The target is subtilisin inhibitor 1 from the grasses (Poaceae).

Target sequence: MSKSSWPELVGVLATLAATQIALDRPDVAVEVLPPGAPLTPDYNPERVRVFIDNSGIVSQTPTIG

Starting nanobody binder, numbered sequentially along the chain: QVQLQESGGGLVQAGGSLRLSCAASGSITSFDSMGWYRQAPGKLRELVAAIMSDGRTIYADSVKGRFTISRDNAKNTVYLQMNSLKAEDTAVYYCNALELRGGRLDDYWGQGTQVTVSS

Co-folded model of the target and the binder:
Amino acid sequence: MSKSSWPELVGVLATLAATQIALDRPDVAVEVLPPGAPLTPDYNPERVRVFIDNSGIVSQTPTIG
Amino acid sequence: QVQLQESGGGLVQAGGSLRLSCAASGSITSFDSMGWYRQAPGKLRELVAAIMSDGRTIYADSVKGRFTISRDNAKNTVYLQMNSLKAEDTAVYYCNALELRGGRLDDYWGQGTQVTVSS
Repeated sequence: MSKSSWPELVGVLATLAATQIALDRPDVAVEVLPPGAPLTPDYNPERVRVFIDNSGIVSQTPTIG
Repeated sequence: QVQLQESGGGLVQAGGSLRLSCAASGSITSFDSMGWYRQAPGKLRELVAAIMSDGRTIYADSVKGRFTISRDNAKNTVYLQMNSLKAEDTAVYYCNALELRGGRLDDYWGQGTQVTVSS
């Protein structure tokens, strides 16, 4: 099955996380989001949102959508 | 704005080697990562190798043991040494850089260099 969730990347620097996601799924676009960023409430099967804290560390499990 | 320019591509026989270079128009020490992607006709662009600002490297399984990424900060250049080349390595190779600025991930791309591996 295609990977759709990266729980192992919580606590990883955003650039390393984005690189690992690109390695695993070349078909998705990575969108890095700072705290409080406004979100479109849509679903996109070719997108992974990567939420980061103020230090640039992944704060939530990156997931397709 | 930083520009990335690839060089070193060409035609090579299977089993041969090439070294790709990616020269930046400014300092590469500000990038959080640099790397190489490749795209063959009709296929998605895929990550080949990346090097992080702390020196950590990532490789696609298909190139592990054959390709080596390195950088020279003084020359503002990233290299990809490609050994034991196979026909499936034929692609346009793109240099990439990533910079995290204030919660925004900026990416920079070169124009690409063709690598063709003949059997």

Every structure described here, and every gain, loss or tie in binding, is a computational estimate rather than a measurement.

In trial 1, L98F+L100I is predicted to strongly disfavor complex formation. In the starting binder's CDR3 loop, Leu98 grazes target Thr15 and Thr19, while Leu100 rests against target Ile52. The variant has no reliably modelled pose. An aromatic ring or a branch near the backbone may fit poorly, but the two effects cannot be separated.

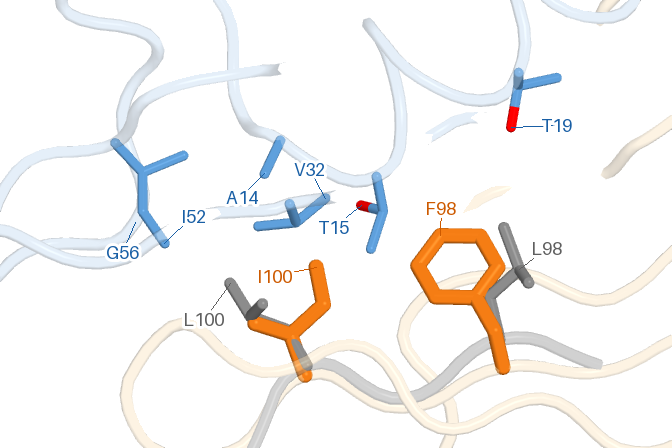
L98F+L100I overlaid on the earlier pose near target Thr15, Thr19 and Ile52, with old side chains gray, new ones orange and target residues blue. Throughout, dashed lines are the polar contacts of just the one model drawn; some don't hold up in repeat predictions, and the text doesn't count them.

Carrying S33V+Y59V, the binder in trial 2 is expected to attach far less firmly. Its Ser33, in CDR1, originally brushes target Thr19, and its Tyr59, in CDR2, brushes target Leu23. Those light contacts do little to explain the loss, and the variant's placement is uncertain.

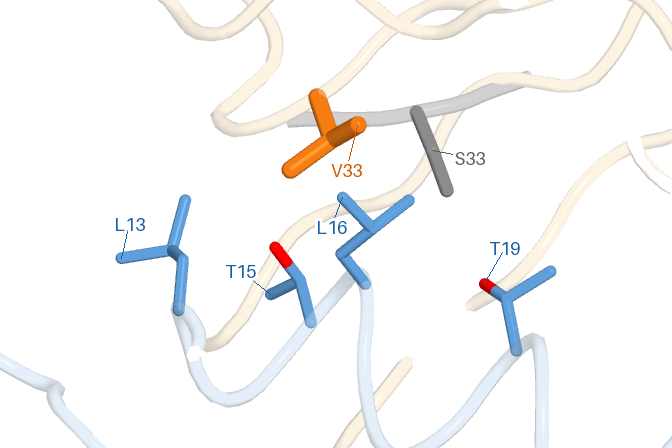
S33V beside target Leu13, Thr15, Leu16 and Thr19.

In trial 3, L100R makes a much looser predicted binder than the running best, still the starting design. No dependable pose emerges. Binder Leu100 meets the hydrocarbon side chain of target Ile52, which probably offers a charged arginine little compensation for shedding water.

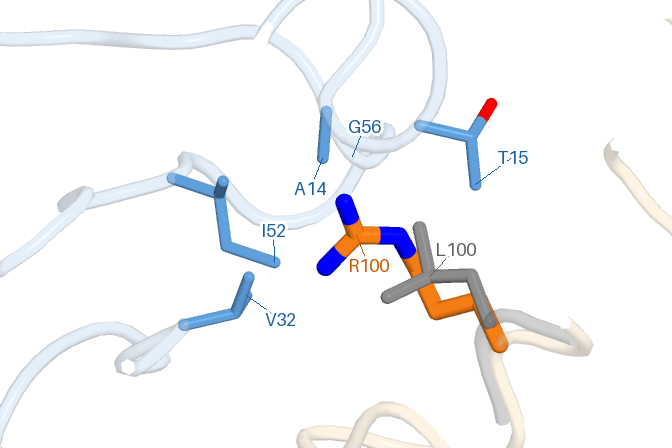
L100R overlaid on the earlier pose near target Ala14 and Ile52.

Trial 4 tests S33R+L105D, and computed binding deteriorates sharply. The swaps introduce charges where binder Ser33 approaches target Thr19 and where CDR3 Leu105 lies against nonpolar target Val32. Either could be costly, but the new contacts cannot be modelled reliably.

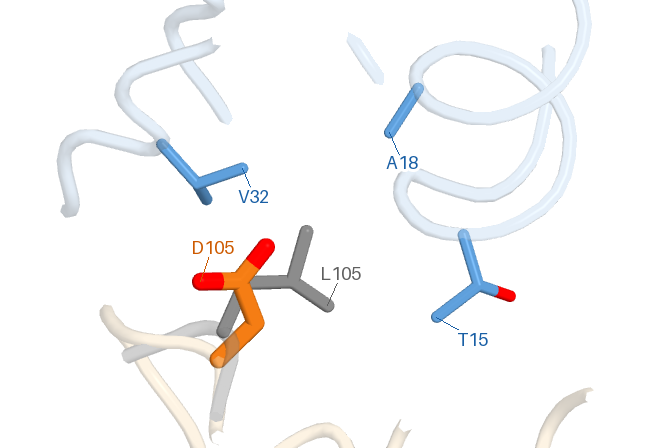
L105D overlaid on the earlier pose near target Thr15, Ala18 and Val32.

After G103L in trial 5, the binder shows a predicted gain in affinity. Its CDR3 Gly103 only skims target Val32, Leu33, Pro34 and Ile52. Leucine settles against target Pro34, Ile52 and Asn54, and binder Leu105 picks up target Thr15. The added side chain plausibly covers a largely nonpolar patch that glycine leaves open. This variant becomes the running best.

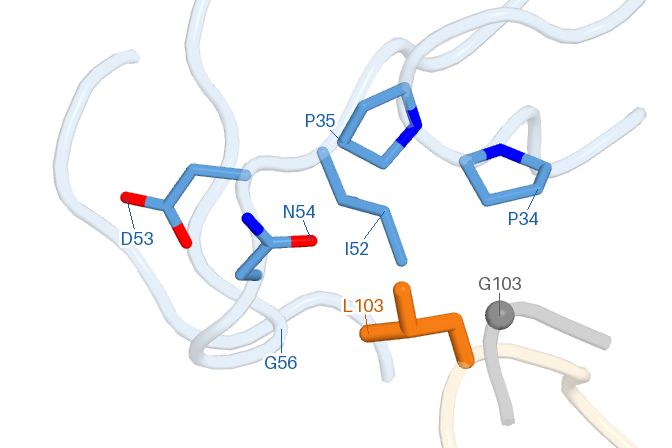
G103L beside target Pro34, Ile52 and Asn54.

In trial 6, Y59S is predicted to leave complex formation about the same, and it is not kept. Tyrosine and serine both make only glancing contact with target Leu23, suggesting that the ring contributes little.

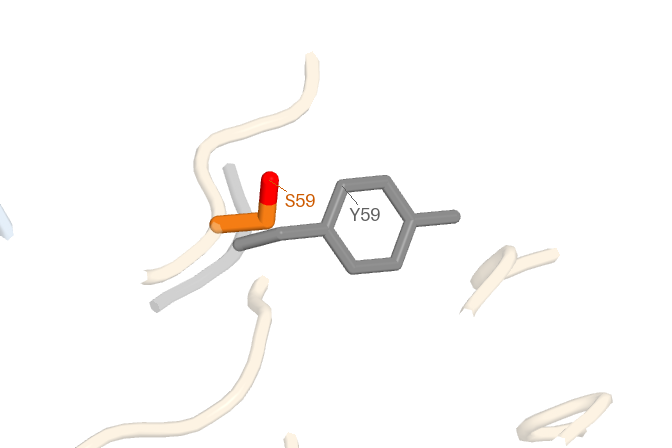
Y59S, with no target residue near enough to draw.

With L100M, the binder in trial 7 is expected to attach more firmly. Its Leu100 now only grazes target Leu13, Ala14, Thr15, Ile52 and Gly56, whereas methionine fits against target Ala14. A flexible, unbranched side chain may reach this surface more easily while staying nonpolar. L100M joins G103L in the running best.

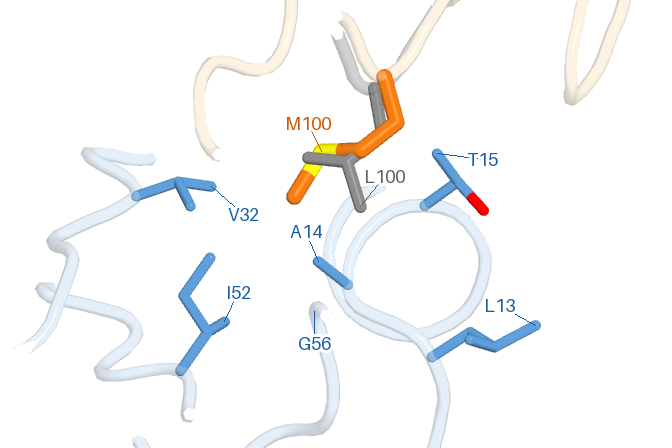
L100M among target Leu13, Ala14, Thr15 and Ile52.

In trial 8, L105F yields a far looser binder in the prediction. Binder Leu105 sits against target Val32, and the variant cannot be placed with confidence. Phenylalanine is also hydrophobic, so its bulk or flat shape is the likelier difficulty.

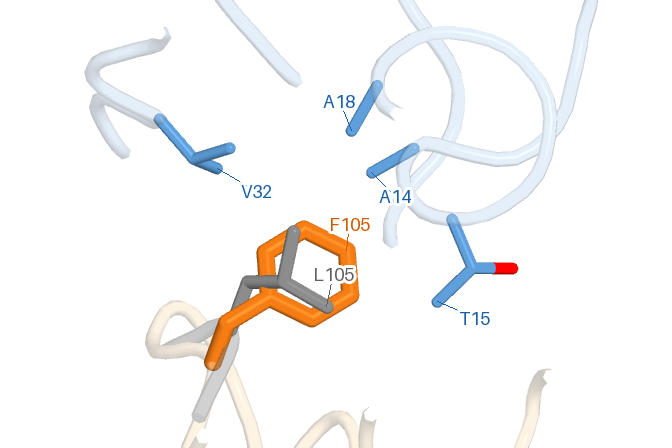
L105F overlaid on the earlier pose near target Thr15, Ala18 and Val32.

Trial 9 introduces M52T, and modelled binding falls steeply. In CDR2, Met52 spans target Leu16 and Thr19, while threonine holds no consistent contact, probably because it is too short. New contacts from binder Leu47 to target Thr19 and from binder Leu98 to target Thr15 do not make up the loss.

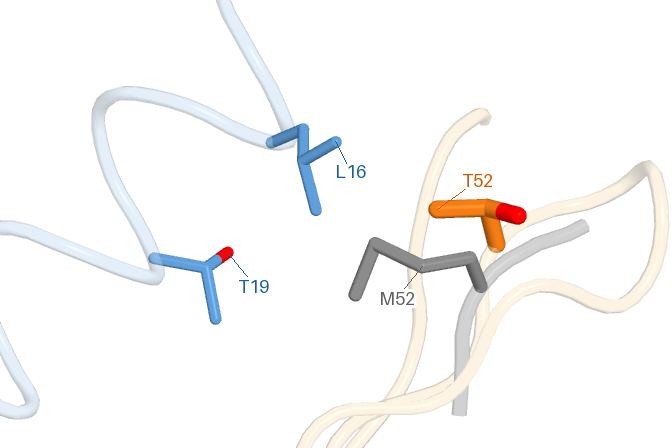
M52T with target Leu16 and Thr19.

After S30R+L103G in trial 10, the binder shows a large loss in predicted affinity, and its pose is unresolved. Its CDR1 Ser30 has no stable target contact to lose, but removing the Leu103 side chain gives up packing against target Pro34, Ile52 and Asn54. Trial 5 makes that reversal a plausible cause, although the arginine may contribute.

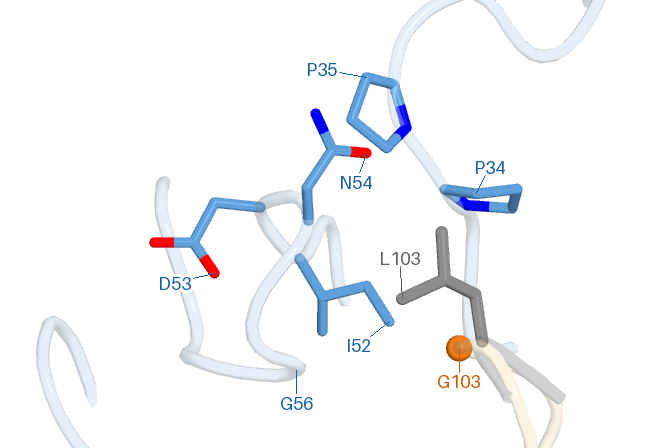
L103G overlaid on the earlier pose near target Pro34, Ile52 and Asn54.

In trial 11, D32S is expected to weigh heavily against complex formation. Asp32, in CDR1, lies against target Thr15, and the serine variant finds no convincing pose. Serine may lack the reach or the charge that this position needs.

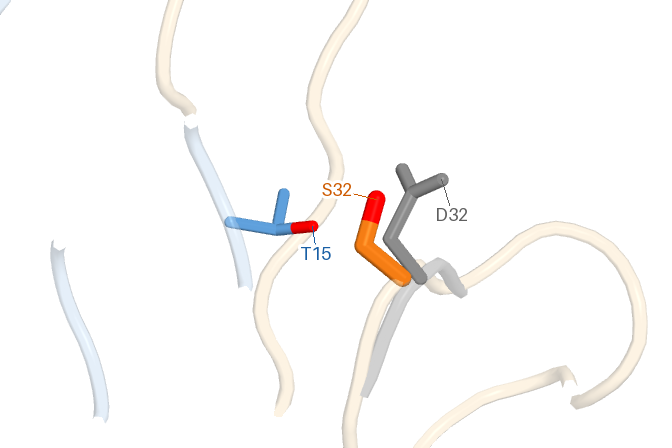
D32S overlaid on the earlier pose near target Thr15.

Carrying D32E, the binder in trial 12 is predicted to hold the target much less firmly. Glutamate keeps both the charge and the contact with target Thr15, so the contacts do not explain the result. Together with D32S, it suggests that aspartate's particular length matters.

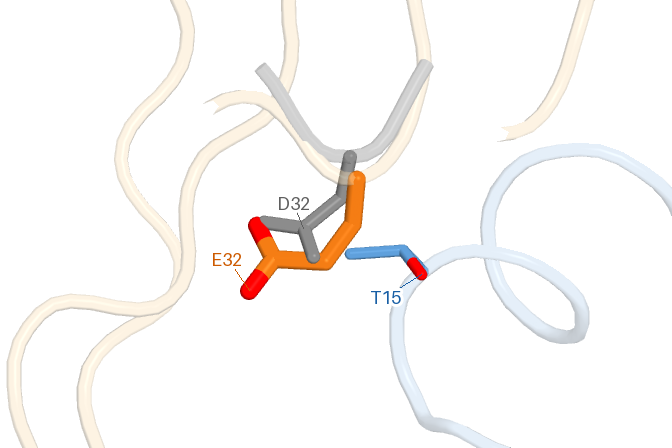
D32E beside target Thr15.

In trial 13, Y59F makes the modelled binder neither appreciably tighter nor looser, and the running best stands. Phenylalanine brushes target Leu23 just as tyrosine does, so the hydroxyl appears dispensable.

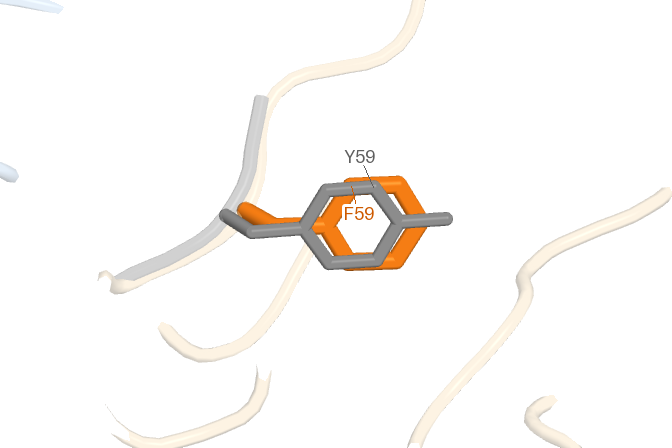
Y59F, with no target residue within drawing distance.

Trial 14 tests L98I, and predicted binding deteriorates greatly. Both isomers lightly touch target Thr15 and Thr19, leaving the loss unexplained by contacts. Branching closer to the backbone might alter how CDR3 is supported.

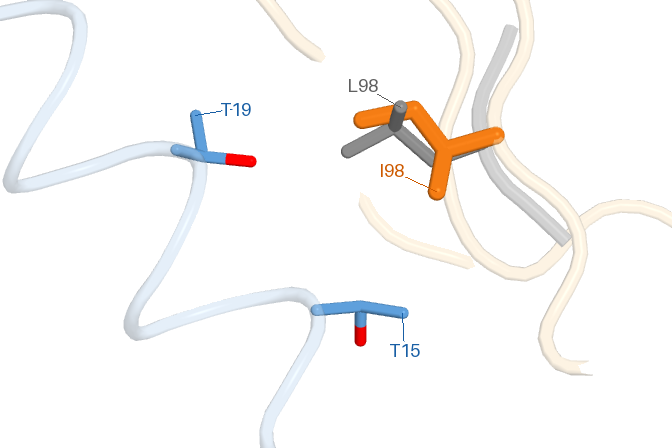
L98I beside target Thr15 and Thr19.

After M100I+L103T in trial 15, computed affinity drops far below that of the running best. The swaps replace binder Met100, against target Ala14, and binder Leu103, against target Pro34, Ile52 and Asn54. Both replacements branch near the backbone and may reach less well, but the pose is uncertain and neither can be singled out.

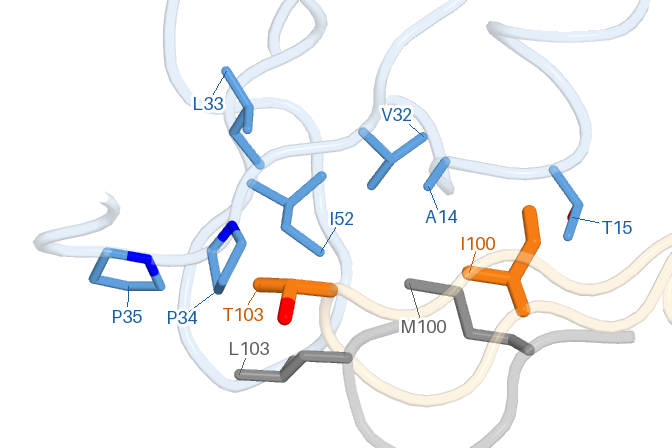
M100I+L103T overlaid on the earlier pose near target Ala14, Pro34 and Ile52.

In trial 16, L103Y is predicted to disfavor complex formation. Tyrosine retains leucine's target partners, Pro34, Ile52 and Asn54, and adds Pro35. Binder Leu44 also gains target Pro26, and binder Met100 gains target Thr15. The broader contact does not account for the loss, though the rigid ring may fit less comfortably than leucine.

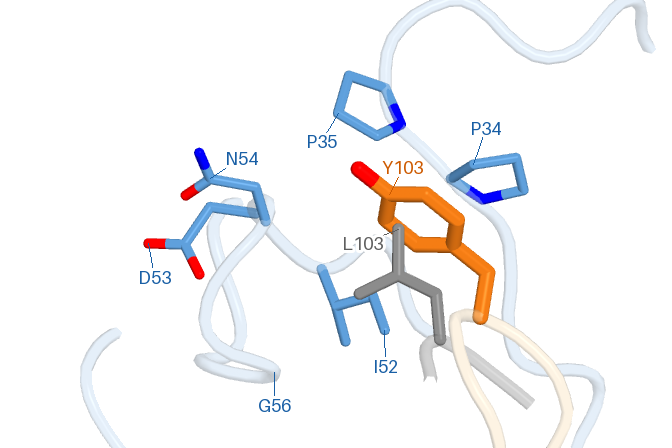
L103Y beside target Pro34, Pro35, Ile52 and Asn54.

With S33L, the binder in trial 17 is expected to attach far more weakly. Its Ser33 just reaches target Thr19, and the leucine variant has no trustworthy pose. Space may be limited here, which would also fit the losses in the paired swaps containing S33V and S33R.

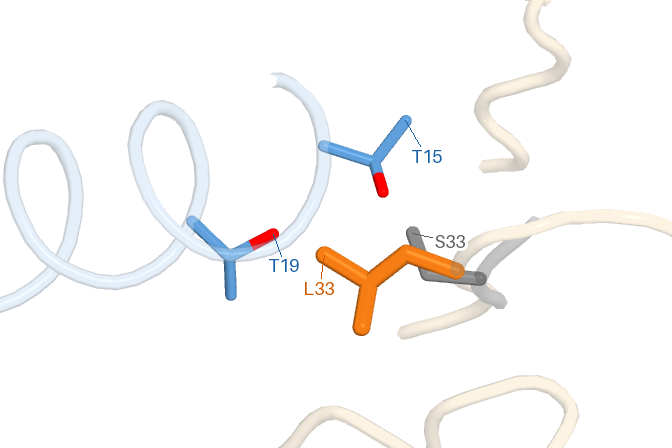
S33L overlaid on the earlier pose near target Thr15 and Thr19.

In trial 18, L98T gives a much looser computed binder. Leucine skims target Thr15 and Thr19, while threonine keeps only the faint contact with Thr15. Since nonpolar isoleucine also fares poorly, as does the pair containing phenylalanine, leucine's shape seems to matter beyond its hydrophobicity.

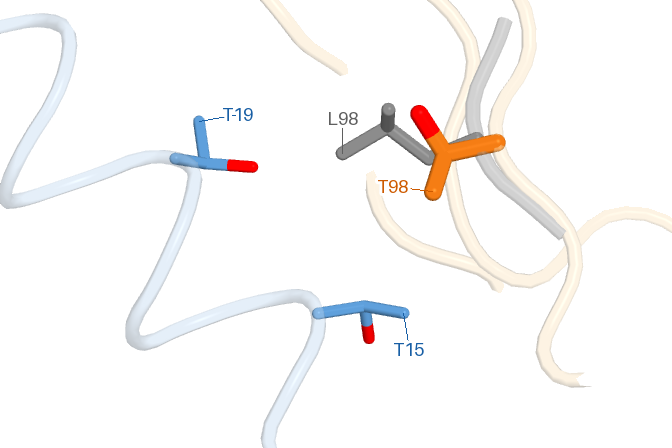
L98T with target Thr15 and Thr19.

Trial 19 introduces R56Y+Y59M, and predicted binding improves. In CDR2, Arg56 scarcely meets target Leu16, whereas tyrosine lies against it, offering a broad ring to a nonpolar side chain. Binder Met59, like Tyr59 before it, only brushes target Leu23. These contacts and the neutral swaps at position 59 point toward Tyr56, but no variant isolates it. Both swaps enter the running best.

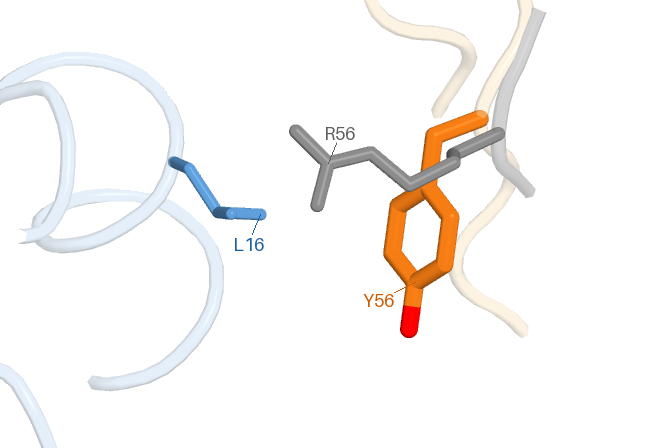
R56Y beside target Leu16.

The best design overall carries R56Y+Y59M+L100M+G103L. It is predicted to bind far better than the starting design, and its interface is modelled with confidence.

Final sequence: QVQLQESGGGLVQAGGSLRLSCAASGSITSFDSMGWYRQAPGKLRELVAAIMSDGYTIMADSVKGRFTISRDNAKNTVYLQMNSLKAEDTAVYYCNALEMRGLRLDDYWGQGTQVTVSS

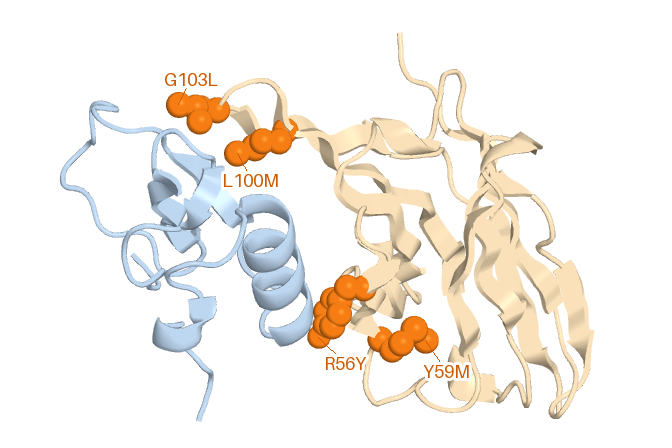
The final complex, with the target pale blue, the binder pale orange and the side chains changed by R56Y+Y59M+L100M+G103L as orange spheres.

Against this target, the predictions favor mostly nonpolar side chains of closely matched shape. Along the target's helix, binder Met52, Tyr56 and Ile58 together cover target Leu16, Thr19 and Leu23, while binder Asp32 meets target Thr15. The binder's framework extends this surface, with Tyr37 on target Ala22, Leu47 on target Leu23, and Leu44 on target Pro26 and Asp27.

In CDR3, the predictions favor leucine at 103, against target Pro34, Ile52 and Asn54, and at 105, against target Thr15 and Val32. They also favor flexible methionine at 100, although its contact with target Ala14 is not among the final model's close contacts.

The computed results argue for keeping binder Asp32, small Ser33, long Met52 and Leu98, even though positions 33 and 98 touch the target only lightly. Binder position 59 appears more tolerant. The changes they discourage are arginine at binder position 100, aromatic rings at 103 or 105, and, less certainly, a charge at 105.